Mutations in a minibinder against a TetR-type protein

The target is an HTH tetR-type domain-containing protein from Micrococcales.

Target sequence: MAAHVAETAFELFADRGYESTTVDDICTAAGISRSSFFRYFPTKEQALLSRVIGFGEEMREALEKRPDDEAPWTALRRSLDPLLAIYSTDPERAMRVAQMLTGTQALAVHHATKVASWRNTLGPEVSRRLGKESDDPRDPRPGALIAATFGYLDAAVAAWSQGDGAQPLATVLDRAMAAIGSDTA

Starting binder sequence: MEEDLRDFTQYVLDGIEEERTEELAADAIVNFEQAGRLVEAAGGVDPAIVQRLKDVYQQAKELYEELKNQ

Computed backbone of the complex, before any changes:
């Protein structure tokens, strides 16, 4: 139920704008009372953060479905597909989502929490693919691969945002990753 | 944020008086801790709202301990 409420909130923010969407709007759309909303979240900011953190589980599931013998770098790229899907809508909605995720004070304030959550969620599977059964904090490789992957994503979103959104974000990301690897290899 | 926090604290106060379940108290504790981090990071939140959050948070913790011991 909480995940459904957070998803509903996210879709409203994407469709109507973050600042103009209220808790009452979310409750109406989710078919719940204000009491039910406040059982899950103290504020709409926390509902947004909850959905954003929740993409970590979707990415973990996508990563786990990848072939066991696939290069960890390739598997991590594919694990981003659920997150990239939120930008696959019409260009205006996709730009609104990008601005919300990069520009809201709530997400800026909680950036470290989000990054730590996604790293903790993805870390064990990346470690397994590097030849370890669990995430070993003394091994820098899982953290480095995850950090690089999200670094490329951040750069791709920034470049993509300078255009009109006609080019798919996934295409921009793939170009960034391929150009660097191709040119330096 | 301040409007949501006022409504959230009232929701919890009503629940402490009326529903009085371990689940409500436990959920409230988690949510108050999240709200506290938001308030600290944002800065400049009305001190009256901050104090009310603290007071109701304490009441939720007391209810939780009371029900846990039943």
């Amino acid at each position: 139920m909480a995940a459904h409420v957070a998803e509903t909130a996210f879709e409203l923010f994407a469709d109507r704008g973050y600042e103009s969407t209220t808790v009452d709007d979310i409750c109406t759309a989710a078919g719940i009372s204000r009491s039910s909303f406040f059982r899950y979240f103290p504020t709409k900011e926390q509902a947004l953060l909850s959905r954003v953190i929740g993409f970590g589980e979707e990415m973990r599931e996508a990563l786990e479905k990848r072939p066991d013998d696939e290069a960890p770098w390739t598997a991590l790229r594919r694990s981003l597909d659920p997150l990239l899907a939120i930008y696959s809508t019409d260009p205006e909605r996709a730009m609104r989502v990008a601005q919300m995720l990069t520009g809201t004070q709530a997400l800026a304030v909680h950036h470290a929490t989000k990054v730590a959550s996604w790293r903790n969620t993805l870390g064990p599977e990346v470690s397994r693919r590097l030849g370890k059964e669990s995430d070993d904090p003394r091994d820098p490789r899982p953290g480095a691969l995850i950090a690089a992957t999200f670094g490329y994503l951040d750069a791709a979103v920034a470049a993509w945002s300078q255009g009109d959104g006609a080019q798919p974000l996934a295409t921009v990301l793939d170009r960034a990753m391929a150009a660097i690897g191709s040119d330096t290899a | 944020m301040e409007e949501d926090l006022r409504d959230f604290t009232q929701y919890v106060l009503d629940g402490i008086e009326e529903e009085r379940t371990e689940e409500l108290a436990a959920d409230a504790i988690v949510n108050f801790e999240q709200a506290g981090r938001l308030v600290e990071a944002a800065g400049g939140v009305d001190p009256a709202i901050v104090q009310r959050l603290k007071d109701v948070y304490q009441q939720a913790k007391e209810l939780y301990e009371e029900l846990k011991n039943q």

All structures are computed, and every statement about binding rests on a prediction of the interface rather than a measurement.

Variant 1. With the starting binder as the reference, what do F8M and E19M in helix 1 do? Result: Predicted affinity falls sharply. The binder's F8 lies against target F38 and P42, while E19 has no steady partner. The variant cannot be placed confidently on the target. Losing the aromatic ring is the likelier cause, though the mutations are not tested separately.

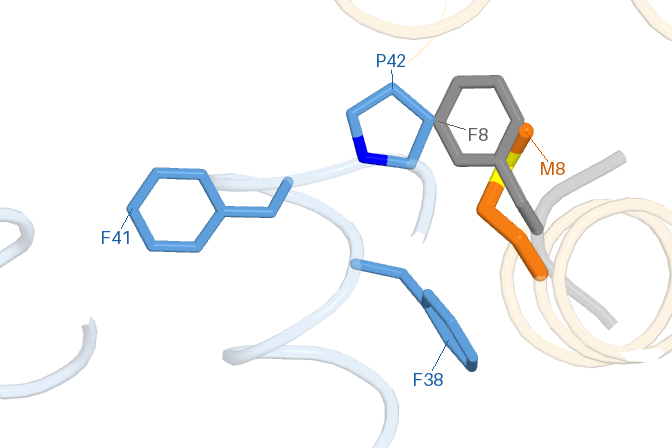
F8M is shown near target F38, F41 and P42, with the old side chain gray, the new one orange and target residues blue. Here and below, any dashes link polar atoms that lie close in one sampled model; the text counts only contacts that most of the models share.

Variant 2. How does the binder fare with D4I in helix 1 and L38Y in helix 2? Result: The pair is predicted to weaken binding greatly, and no reliable pose emerges. In the reference, D4 touches target T43 and hydrogen-bonds to the K44 backbone, which an isoleucine side chain cannot do. Binder L38 rests on target T43 and E45, where tyrosine may be too bulky.

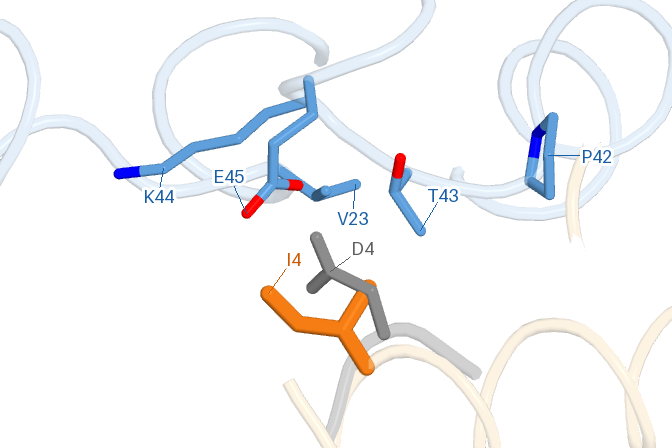
D4I is laid onto the reference pose beside target T43, K44 and E45.

Variant 3. What follows from L5Q and D7E in helix 1, with A41V in a loop? Result: These are computed to be highly unfavorable, leaving the binder's placement uncertain. In the reference, L5 contacts target T43, D7 forms a salt bridge with target R34, and A41 meets target V109. Glutamine makes a nonpolar contact polar, and glutamate holds its charge farther out; either could matter.

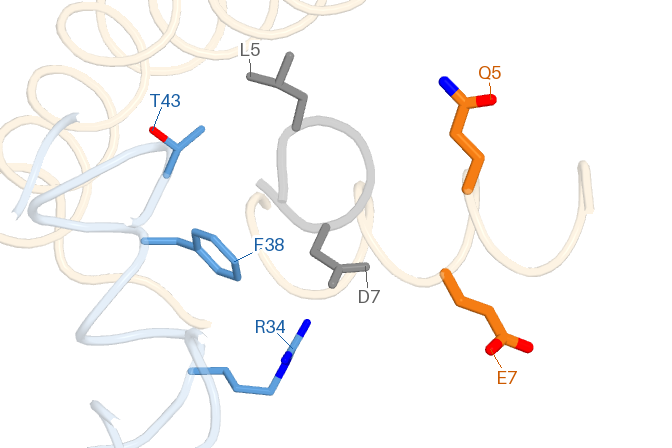
D7E and L5Q are overlaid on the reference pose with target R34, F38 and T43.

Variant 4. Do L13E in helix 1, Q34M in helix 2 and A41G in the loop change affinity? Result: Predicted affinity rises, and this variant becomes the reference. M34 keeps glutamine's contact with target Q46 and adds P42, whose ring plausibly suits a flexible, nonpolar neighbor. G41 only grazes target V109, binder L38 gains contact with target A106, and position 13 has no steady partner before or after. M34 may contribute, but its effect is not isolated.

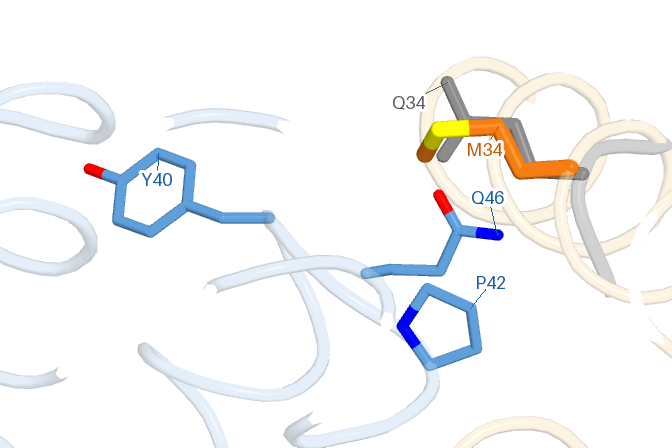
Q34M is shown with target Y40, P42 and Q46.

Variant 5. What happens with M1R at the N-terminus, L38A in helix 2 and G41A in the loop? Result: The set is predicted to destabilize the complex severely, and no dependable pose is found. The reference's M1 lies against target E45 and hydrogen-bonds to it through the backbone, while L38 touches target A106 and G41 skims V109. Arginine might complement E45, but any benefit could be outweighed by trimming leucine to alanine.

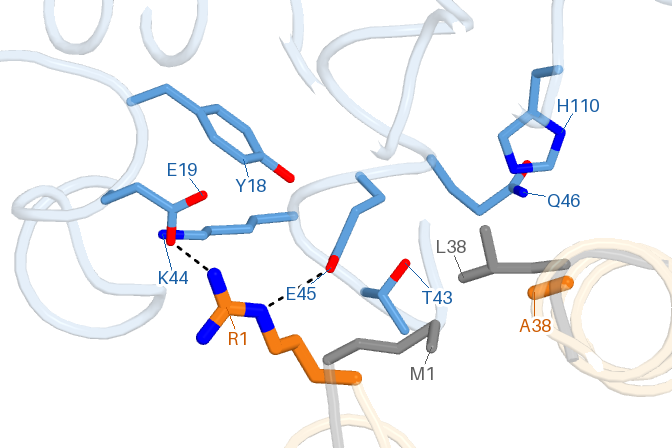
L38A and M1R appear with target residues including T43, E45 and H110.

Variant 6. What is the effect of D27E in helix 2 together with G41A in the loop? Result: The pair is expected to reduce affinity. Binder D27 hardly reaches target R39, whereas the longer E27 lies against it and forms a salt bridge. A41 also restores packing on target V109. Both changes look helpful, so the contacts do not explain the outcome.

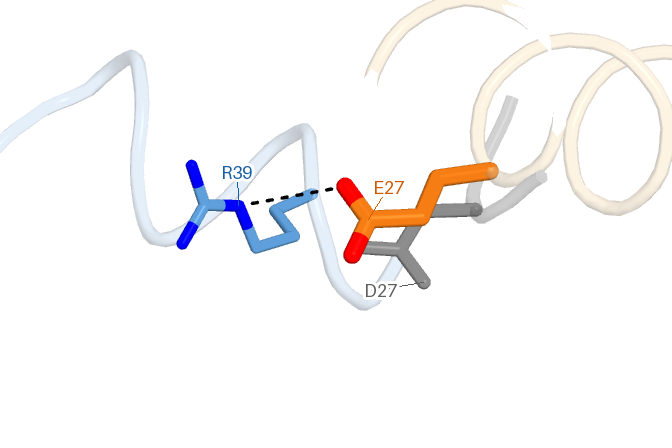
D27E is shown beside target R39.

Variant 7. How do N31V in helix 2 and the loop mutations A42F and V45I compare with the reference? Result: They are predicted to strengthen binding, and all are carried into the new reference. N31 hydrogen-bonds to the backbone of target F38 and R39 and touches P42; V31 gives up those bonds and nestles against R39, Y40, F41 and P42. Binder F42 covers target Q105, A106 and V109, a patch that alanine scarcely reaches. Position 45 still has no steady contact. Elsewhere, binder D7 adds packing on target R34, and L38 trades target A106 for a backbone hydrogen bond with H110. Broader nonpolar packing probably drives the gain, though no single mutation can be credited.

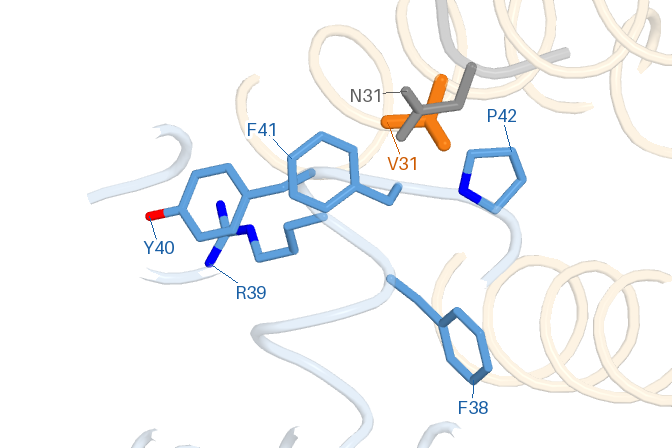
N31V is shown against target F38, R39, Y40, F41 and P42.

Variant 8. What do V31K and M34Q in helix 2 do alongside F42E in the loop? Result: Predicted affinity drops steeply, and the binder has no well-defined position. In the reference, V31 and M34 both touch target P42, and F42 covers the patch around target V109. Charged or polar replacements probably suit these surfaces poorly, and K31 may also be repelled by target R39.

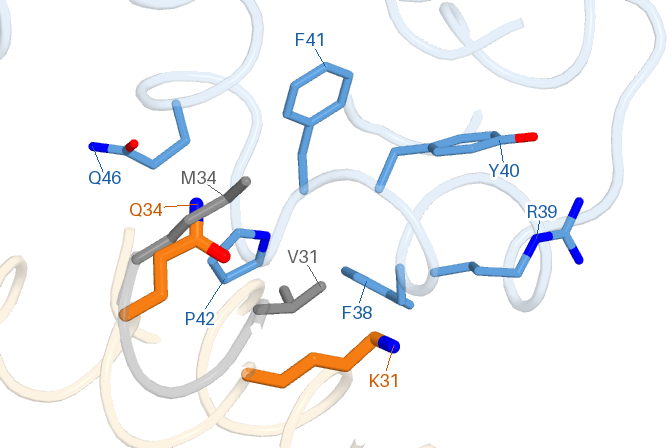
V31K and M34Q are drawn with target residues including R39, P42 and Q46.

Variant 9. What comes of D4N in helix 1 with E23D and M34F in helix 2? Result: The combination is computed to be very unfavorable and yields no trustworthy pose. Asparagine could keep D4's hydrogen bond to the target K44 backbone while removing a negative charge near E45. However, shortening binder E23 may break its salt bridge with target R39, and a rigid ring may not fit where M34 meets target P42 and Q46.

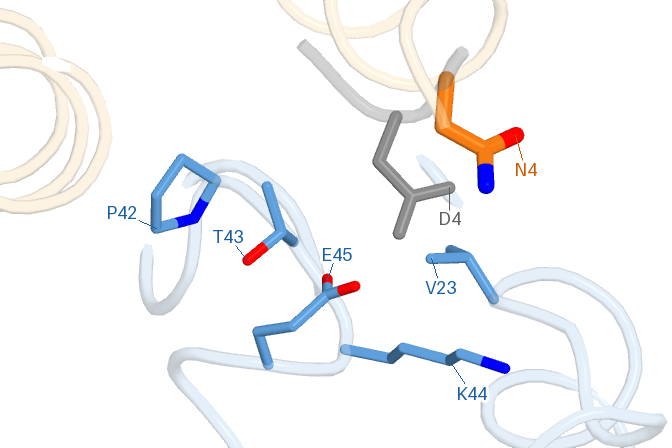
D4N is placed on the reference pose near target T43, K44 and E45.

Variant 10. How does the complex respond to F8V in helix 1, L38Y in helix 2 and F42N in the loop? Result: A large destabilization is predicted, with no confident placement. The binder loses the rings that rest on target F38 and P42 and on Q105, A106 and V109. Tyrosine also replaces L38 beside target T43 and E45, as in variant 2. Lost nonpolar surface is a plausible cause.

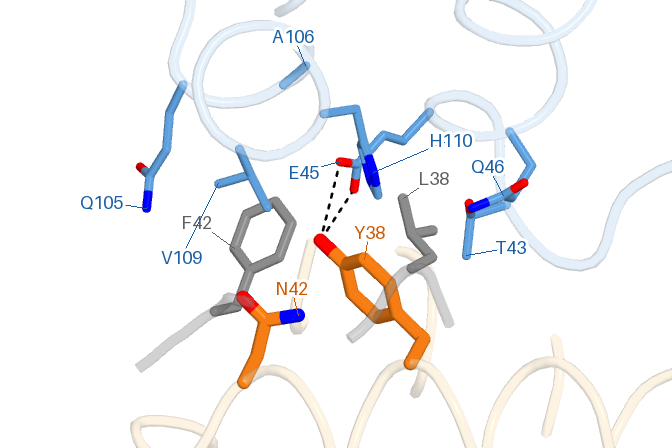
L38Y and F42N are shown with target residues including T43, E45, A106 and V109.

Variant 11. What about L5N in helix 1, plus D27Y and R37L in helix 2? Result: These are expected to reduce affinity greatly, and the pose is unresolved. In this reference, D27 forms a salt bridge with target R39, which tyrosine cannot maintain. Asparagine shortens and polarizes the side chain that meets target T43. Binder R37 only brushes target H110, making it a less obvious cause.

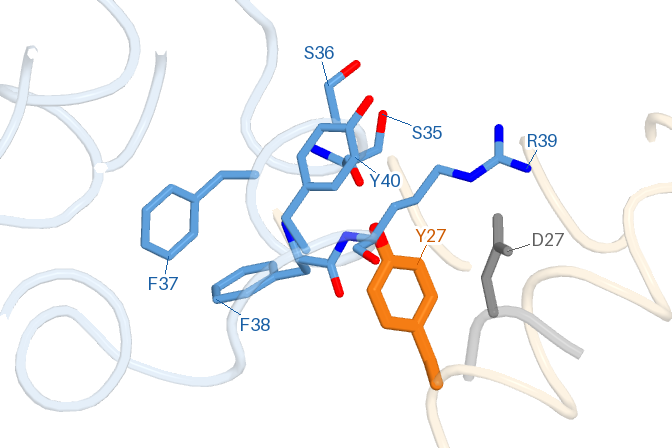
D27Y is superimposed on the reference pose near target S35, F38 and R39.

Variant 12. Where do E23Q and M34Q in helix 2, with G41A in the loop, leave the binder? Result: Predicted affinity falls a long way. Neutral Q23 loses the salt bridge with target R39 and hardly touches it. Q34 retains target P42 and Q46 and adds a hydrogen bond to the Y40 backbone, while A41 packs against target V109. Binder L38 now rests on target H110 but loses its backbone hydrogen bond there. The lost polar interactions may outweigh the additions.

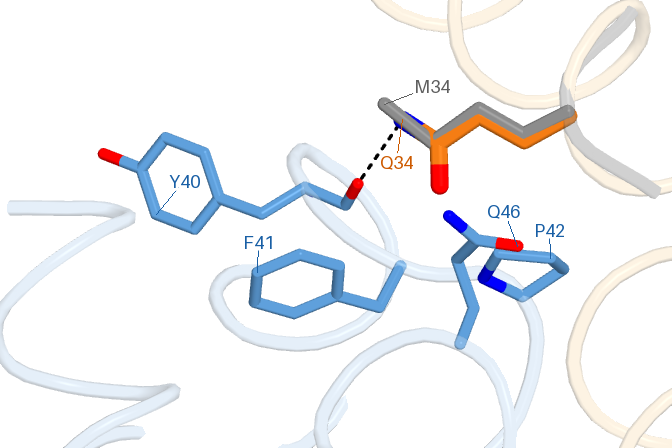
M34Q is shown with target Y40, F41, P42 and Q46.

Variant 13. What do D7E in helix 1 and D27E and V31K in helix 2 bring? Result: They are predicted to weaken binding drastically, and no clear pose is obtained. Binder D7 and D27 pair with target R34 and R39; glutamate keeps their charge but changes their reach. As in variant 8, lysine replaces the compact V31 that fits against target R39 through P42, so it is a reasonable suspect.

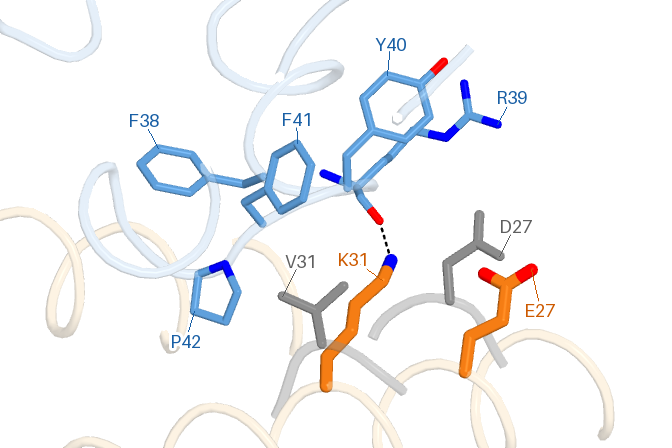
V31K and D27E are drawn with target F38, R39, Y40, F41 and P42.

Variant 14. What is the outcome of L24F in helix 2 and G41P in the loop? Result: The pair is expected to enhance affinity and becomes the reference. Glycine barely reaches target V109, whereas P41 sits against both V109 and H110 and may stiffen the binder's loop. F24 has no steady contact, losing leucine's faint touch on target R39. Proline is thus the likelier contributor, although it is not tested alone.

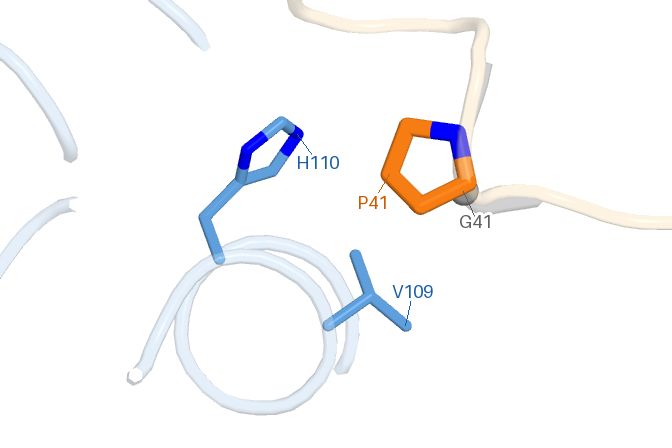
G41P is shown beside target V109 and H110.

Variant 15. How do L5Y in helix 1 and R37Q in helix 2 affect binding? Result: They are computed to be strongly unfavorable. Y5 keeps leucine's contact with target T43 and adds P42, while position 37 still only skims target H110. Binder Y11 gains a hydrogen bond to the target S35 backbone. However, binder L38 loses target T43 and E45, and its backbone hydrogen bond with H110 gives way to packing. The larger Y5 may be displacing that leucine.

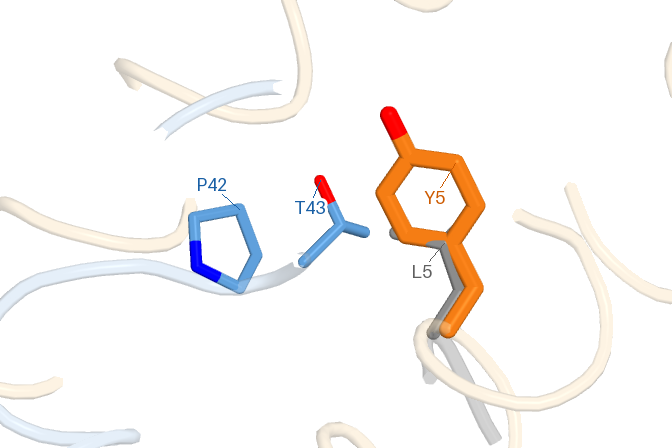
L5Y is shown with target P42 and T43.

Variant 16. What happens with F8L in helix 1, M34I in helix 2 and F42Y in the loop? Result: Predicted affinity falls heavily, and the binder cannot be positioned reliably. Leucine removes the ring facing target F38 and P42, isoleucine adds branching beside P42 and Q46, and tyrosine brings a hydroxyl to the V109 patch. These modest changes suggest that shape matters as well as nonpolar character, though their effects cannot be separated.

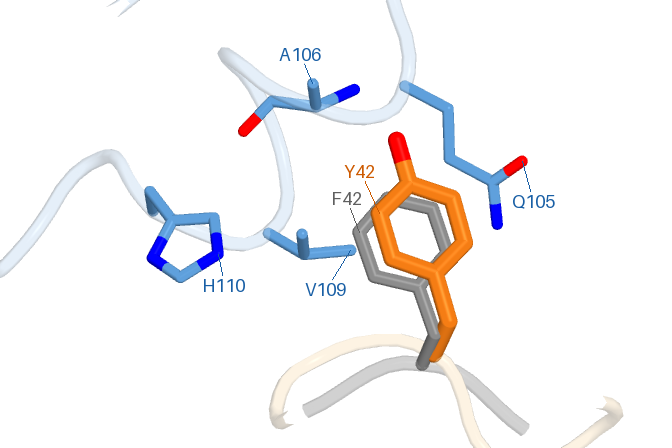
F42Y is set onto the reference pose with target Q105, A106, V109 and H110.

The best design is variant 14, which carries L13E, L24F, N31V, Q34M, A41P, A42F and V45I relative to the start. Its modelled interface is confident, and its predicted binding is far stronger than the starting binder's.

Final binder sequence: MEEDLRDFTQYVEDGIEEERTEEFAADAIVVFEMAGRLVEPFGGIDPAIVQRLKDVYQQAKELYEELKNQ

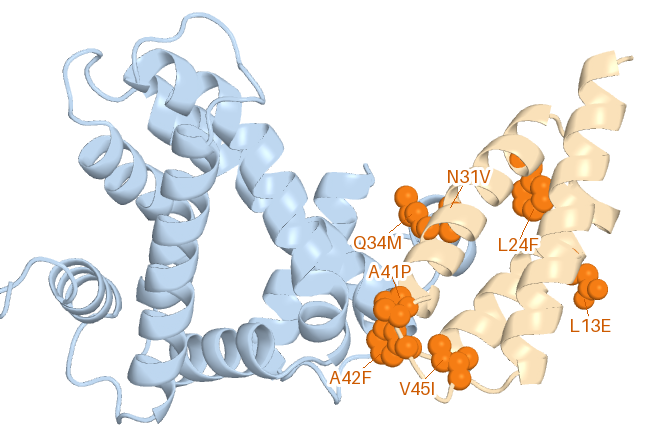
The final complex shows the target in pale blue and the binder in pale orange, with side chains that differ from the start as orange spheres.

The predictions favor nonpolar packing around the target's F41–T43 loop and its flanking helices. On the binder, this means aromatic F8 and Y11 against target F38, compact V31, small A35 and flexible M34 around target P42, and leucines at 5 and 38 against target T43. In the binder's loop, they favor proline at 41 and phenylalanine at 42 over the target helix bearing V109. The preferred design also keeps aspartates at 7 and 27 for target R34 and R39, D4 for the target K44 backbone, and M1 against target E45.

The predictions argue against losing the ring at binder position 8, putting lysine at 31, resizing the leucine at 38, or placing polar groups at 5 and 42. Because every variant combines mutations, these preferences are inferences, and an added contact alone does not guarantee higher predicted affinity.